# Fitting a nanobody to a thioesterase domain

The target is a thioesterase domain-containing protein from Xanthomonadales bacteria. The site centers on a strand near its N-terminus, together with a neighboring strand and a loop.

Target sequence: MTRVVFETVLEVRWRDLDAFNHVNNASYLGYIEEARVRWFKSLSHDWAGETAAPIMAAVAVNYRRPINWPETVRVELFAERIGGKSLTLGHRILAAGDEATLYCDGHTVLVWVDRGGQSVPLPENVRAACA

Starting nanobody: QVQLVESGGGLVQAGGSLRLSCAASGRNLNLYVMGWFRQAPGKEREFVAAIYLANDIAYYADSVKGRFTISRDNAKNTVYLQMNSLKPEDTAVYYCAARPLRGRTGNSPEAFAYWGQGTQVTVSS

Backbone model:
């Protein structure tokens, strides 16, 4: 079983919705990104000052069920593949109160680059968090 | 380590209210979820409510939605469970619990690493 490296909870906002009380597809990516940023912040108190930054090389999102408002979701992140310079970070979005309700799963491929745009090894704190 | 101490349990008539408190101590508590579980005689421990200490977002088991509210005092490391419209089926030992934001997650008791001693809530008909 893939180990959760970080999870967080988000309240769905009315502004996340389309006209039919469904969270629009782009907002799912926002929830996943928010969880990812919160994870990085938890690993380093000066995370915004790092000289290397992850960039998204690819993303896959499987939309399993529509999310309605009001709702509280839990976003779980998993280390699916750990490379030298890249990380495949899996995700799940679930109903926080009813764990049987899966809204979304998938993954994001992240590559670390320095300020000059050159790829660099994963930061030690990220690698340690995924071990 | 995280230490948890519950208080506020007691006897109340159906339809009444009680407020439970859980005092937490430890380092980096903002990296934890705190929650309430309950265990009636002869039953498994079940999830009641949880709150994320980083952002105060809360969620609830369906059986208590609209009747119970979990909250915390931002100035203190104390989490509260306000229980309104109590029913005899709410009778149980209530436990405060905490888990980190990694590893085993979710609402099962097995995901929670730290537990209080429990406080009895009895709702009479």

All structures and effects on binding here are computed, not measured. Numbering is sequential along each chain and follows no antibody scheme.

At the start, the binder's CDR3 pairs backbone to backbone with target V4 and E7, while CDR2 covers target E7 through E11. Each round makes substitutions in the binder's working design, the best so far.

## CDR3 along the target's strand and loop

Round 1 makes R102K. Binder R102 rests on target V5, close to the like charge of target R3. Predicted binding surpasses that of the start, and the variant becomes the working design. K102 keeps the V5 contact without the close approach to R3, which probably eases repulsion.

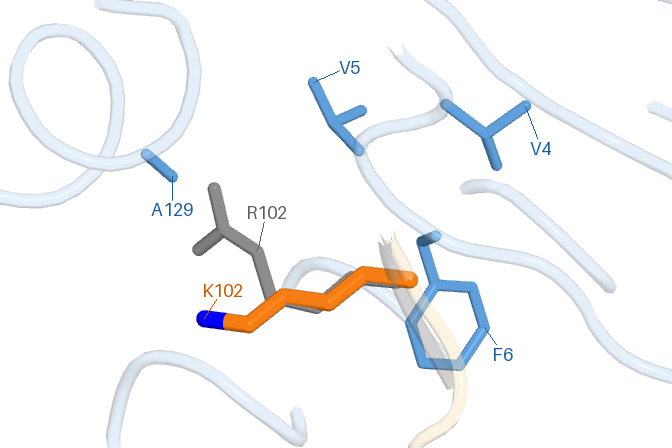
R102K beside target V4, V5 and F6, with the old side chain gray, the new one orange and target residues blue. In every panel, a dashed line is a polar contact in that particular model; some don't hold up in repeat predictions, and the text doesn't count them.

Round 2 tries L31D/K102R/N107G. Binder L31 grazes target S42, K102 lies against target V5, and N107 hydrogen-bonds to target A96 and E99. As a set, these are predicted to disfavor binding strongly, so the working design stays. The variant has no reliable pose, leaving the cause unclear.

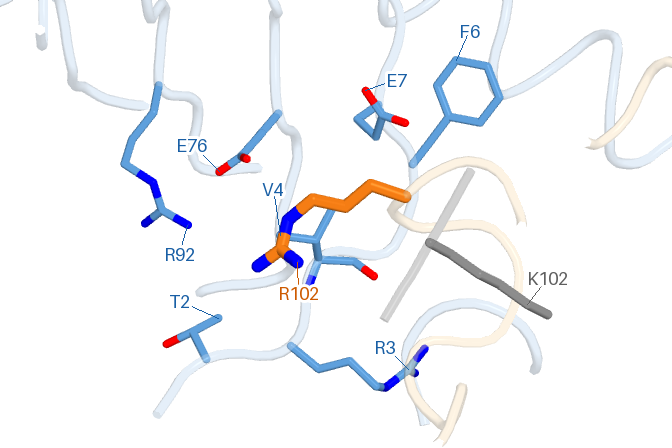
K102R laid onto the earlier pose, near target R3, V4 and F6.

Round 3 makes G106A/N107Y/S108P. Flanking N107 and its hydrogen bonds, binder G106 brushes target R74 and E99, and S108 brushes E99. The computed effect is highly unfavorable, and the set is dropped. No dependable placement emerges; added bulk and stiffness may distort this stretch of CDR3.

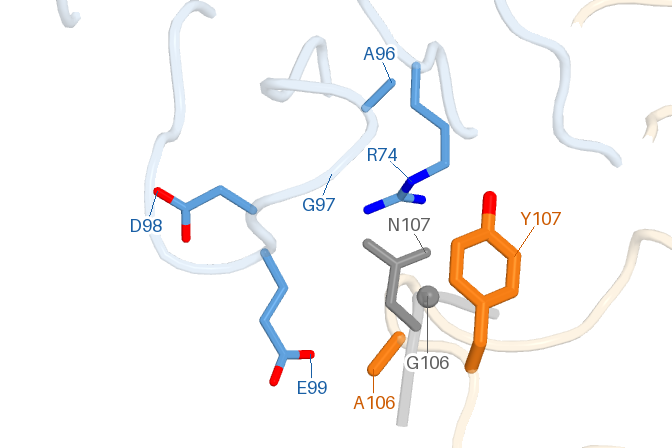
N107Y and G106A with target R74, A96 and E99.

Round 4 tests L101F. Binder L101 sits against target F6 and pairs with the backbone of target E7. The predicted hold becomes much looser, so leucine stays. The pose is uncertain, but an aromatic ring may be too large to fit beside F6 while the backbones remain paired.

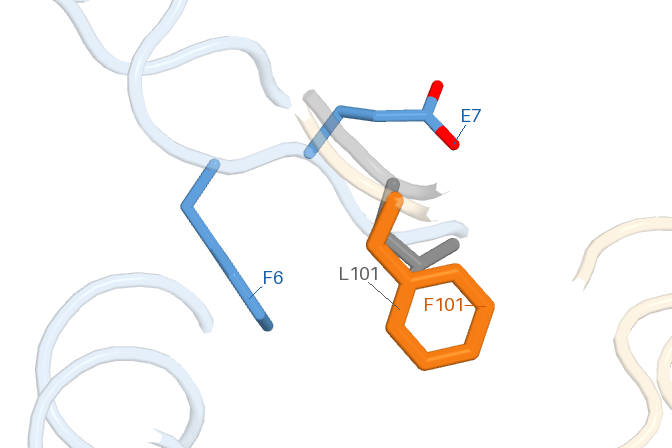
L101F with target F6 and E7.

Round 5 combines R99L/K102R/G103A. Binder R99 forms a salt bridge with target E7 near target R74, K102 touches target V5, and G103 pairs with the backbone of target V4. Modelled binding trails far behind the working design, which stands. With no trustworthy pose, removal of the salt bridge is only one possible cause.

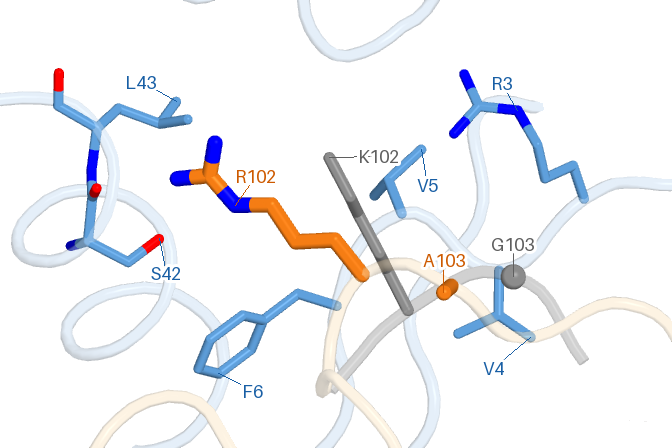
K102R and G103A laid onto the earlier pose, along target R3 through F6.

## CDR2 and the middle of CDR3

Round 6 makes L31H/Y52N/Y59H/T105Y. Binder L31 grazes target S42, Y52 hydrogen-bonds to target E7 and covers E7 through V9, and Y59 lies on target A96 and G97. Binder T105 touches target V4 and E7 and hydrogen-bonds to E76. Together, the substitutions are predicted to disfavor binding sharply, and none is kept. The binder cannot be placed reliably; losing two aromatic rings or crowding position 105 could be responsible.

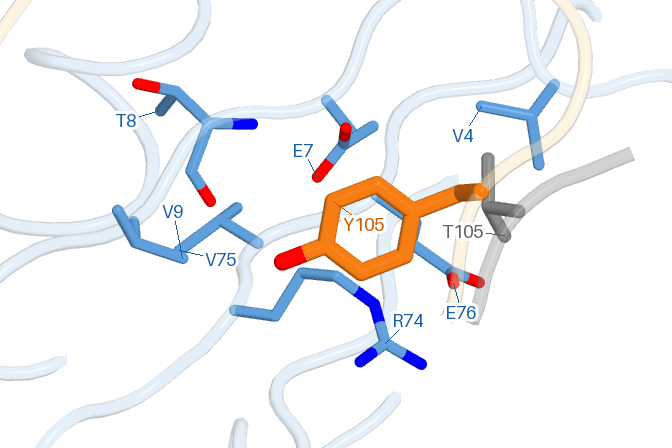
T105Y laid onto the earlier pose, among target V4, E7, R74 and E76.

Round 7 tries D56N/R104L/T105S. Binder D56 and R104 have no steady target contact, while T105 meets target V4, E7 and E76. The predicted effect is favorable, and all three join the working design.

N56 still has no steady partner, but L104 now rests on target M1. S105 keeps the V4 contact, hydrogen-bonds to target E7, R74 and E76, and pairs with the backbone of target T2. Binder L101 also gains packing on target E7, and K102 bonds to the backbone of target A129. Shedding threonine's methyl may let the hydroxyl settle among the charged side chains, while leucine suits a nonpolar methionine. The round does not separate these contributions.

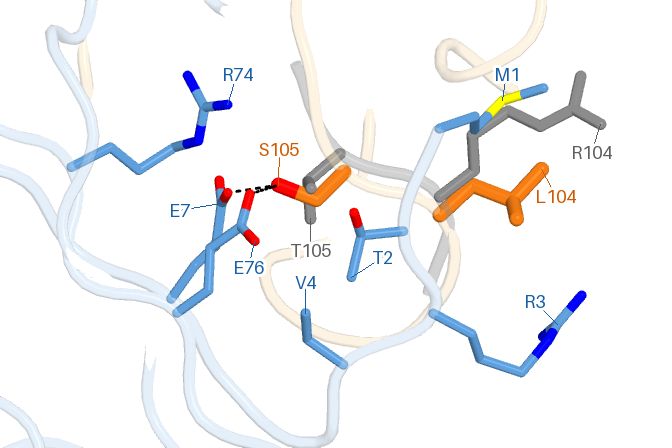
T105S and R104L with target M1, T2, E7, R74 and E76.

Round 8 makes M34I/S105T/N107T. Binder M34 has no steady target contact, S105 holds its polar network, and N107 bonds to target A96 and E99. The modelled grip is far looser, and the set is discarded. I34 gains no contact. T105 loses the bonds to target T2 and E7, and T107 keeps only its backbone bond to E99. The contacts with target M1 and A129 also vanish, suggesting that CDR3 sits less snugly.

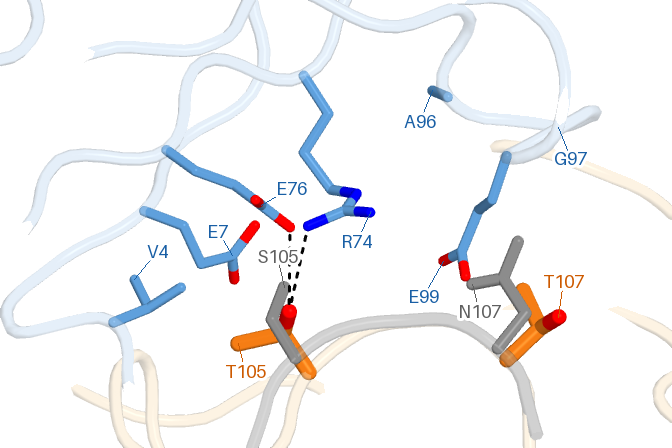
S105T and N107T with target E7, R74, E76, A96 and E99.

Round 9 tests I57V/S105A/N107Y. Binder I57 lies across target V9 and E11, while S105 and N107 make the bonds just described. Predicted binding falls far short of the working design, which is retained. V57 reaches only V9, and A105 merely skims its neighbors. Y107 bonds to target A96 and leans on A96 and G97, but gives up E99. The lost hydrogen bonds probably matter, since alanine has no hydroxyl to offer.

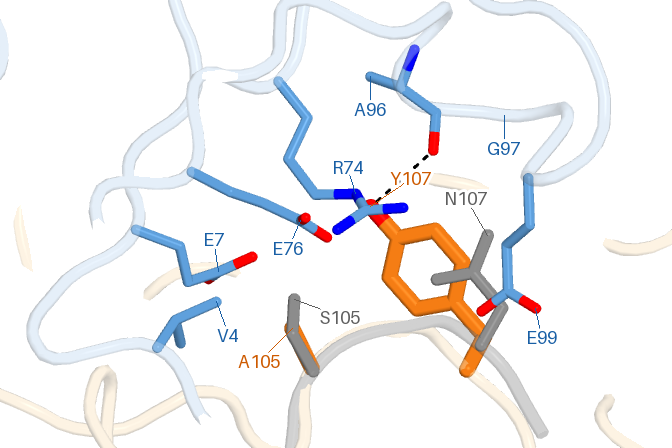
S105A and N107Y with target E7, E76, A96 and G97.

## The CDR3 glycines and their neighbors

Round 10 makes K102R/G103D/S108K. Binder K102 contacts target V5 and A129, G103 pairs with target V4, and S108 grazes target M1 and E99. Taken together, these are expected to disfavor binding strongly and are left behind. D103 keeps the pairing and adds a salt bridge to target R3, R102 loses the A129 bond, and K108 only brushes E99. These contacts do not explain so large a drop, but a new salt bridge evidently guarantees no gain.

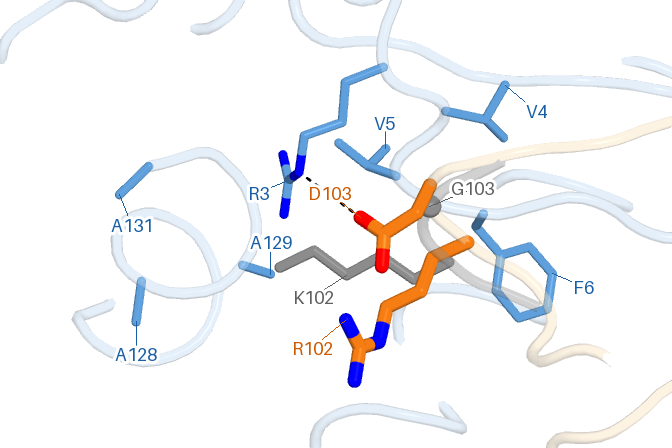
K102R and G103D with target R3, V4, V5 and A129.

Round 11 tests G106P, at a binder glycine in light contact with target R74 and E99. Its computed effect is very unfavorable, so glycine stays. No reliable pose results. Proline may forbid a backbone shape that CDR3 needs between S105 and N107.

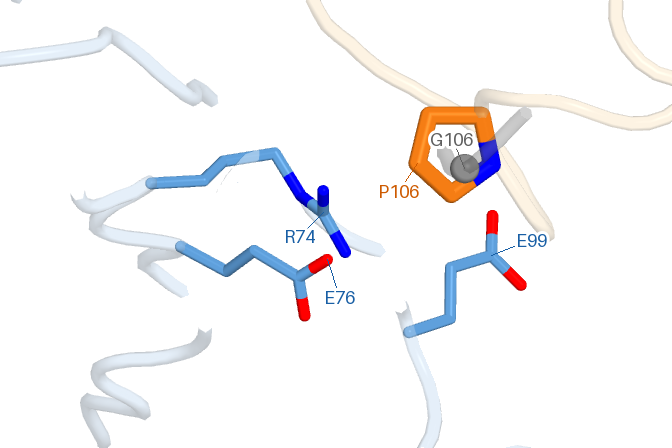
G106P near target R74, E76 and E99.

Round 12 combines A54G/K102R/L104R/S105T. Binder A54 has no steady target contact, K102 meets target V5 and A129, L104 covers target M1, and S105 bonds to target T2, E7, R74 and E76. The predicted hold loosens greatly, and the working design is unchanged. The pose is unresolved, but three substitutions reverse changes from earlier gains, which likely contributes.

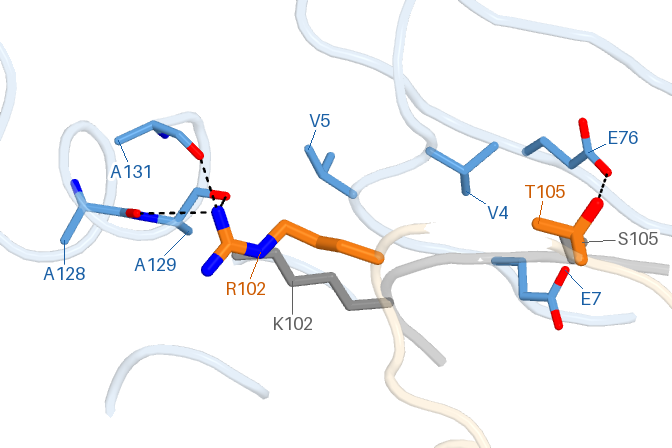
S105T and K102R with target V5, E7, E76 and A129.

## Around target E7 and the interface rim

Round 13 makes Y52R/Y59L/L101I/G106T. Binder Y52 covers target E7 through V9, Y59 covers target A96 and G97, L101 meets target F6 and E7, and G106 skims target R74 and E99. Computed binding lags far behind the working design, so nothing carries forward. Without a dependable pose, the loss of the tyrosines cannot be separated from the CDR3 changes.

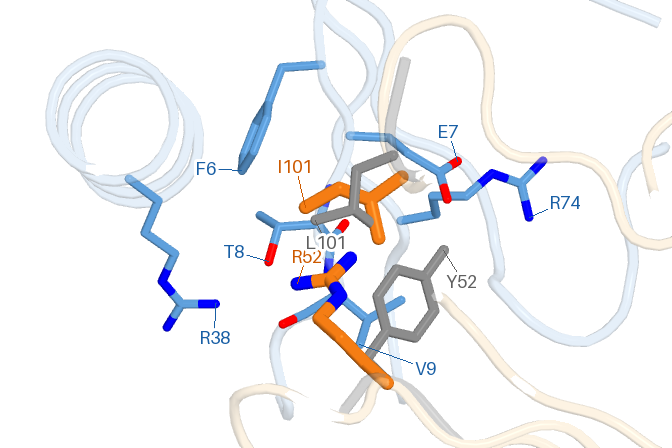
Y52R and L101I laid onto the earlier pose, along target F6 through V9.

Round 14 tries K102R/S105T/N107G/F112Y. Binder K102 touches target V5 and A129, S105 holds its polar network, N107 bonds to target A96 and E99, and F112 has no steady target contact. The combination is predicted to disfavor binding heavily and is set aside.

The binder shifts, and its Y112, Y59 and F47 engage target E99. R102 keeps only V5, T105 touches target V4 and F78 without hydrogen bonds, and G107 makes only glancing contact. CDR2 also loses some contacts with target T8 and V9. The new interactions apparently fail to replace the old.

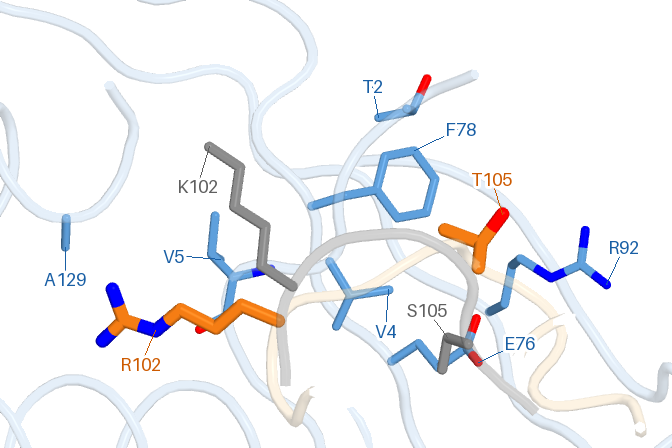
S105T and K102R near target V4, V5 and F78, with the old binder laid onto the new pose.

Round 15 makes N30D/A54G/L101V/A113D. Of these binder residues, only L101 steadily touches the target, at F6 and E7. The predicted effect is favorable, and the variant becomes the working design. V101 preserves the packing and backbone pairing, while the other three still lack steady contacts. Binder Y59 gains target V9, N107 adds a bond to target E99, and K102 loses target A129. The smaller valine may help the loops settle, but no single substitution can be credited.

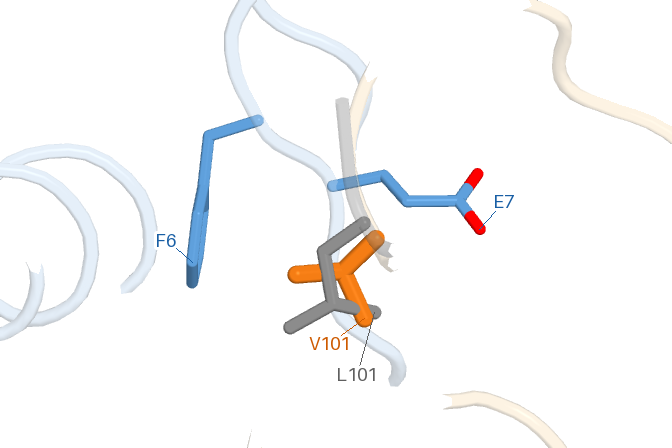
L101V with target F6 and E7.

## The whole interface

The best design carries N30D/A54G/D56N/L101V/R102K/R104L/T105S/A113D. Its interface is modelled with confidence, and it is predicted to bind far better than the start.

Final nanobody: QVQLVESGGGLVQAGGSLRLSCAASGRNLDLYVMGWFRQAPGKEREFVAAIYLGNNIAYYADSVKGRFTISRDNAKNTVYLQMNSLKPEDTAVYYCAARPVKGLSGNSPEAFDYWGQGTQVTVSS

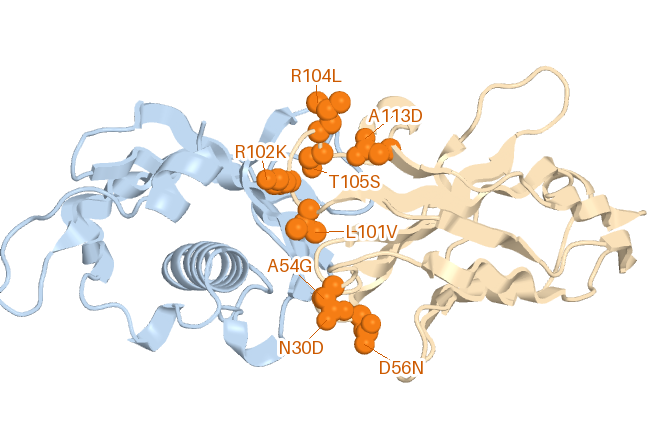
The final complex, with the target pale blue, the binder pale orange and side chains that differ from the start as orange spheres.

The predictions favor a CDR3 that pairs with the target's N-terminal strand through the backbone at binder positions 101, 103 and 105. The preferred designs have valine or leucine at 101 against target F6, lysine at 102 on target V5, and leucine at 104 on target M1. They place a small hydroxyl, S105, among target E7, R74 and E76, and an amide, N107, beside target A96 and E99. They also retain the R99 salt bridge, the binder's glycines at 103 and 106, and CDR2 packing through Y52, I57 and Y59.

Single substitutions argue against phenylalanine at binder position 101, arginine at 102 and proline at 106. The other preferences come from combined changes and are less certain, but they point toward keeping the middle of CDR3 compact and its hydrogen bonds intact.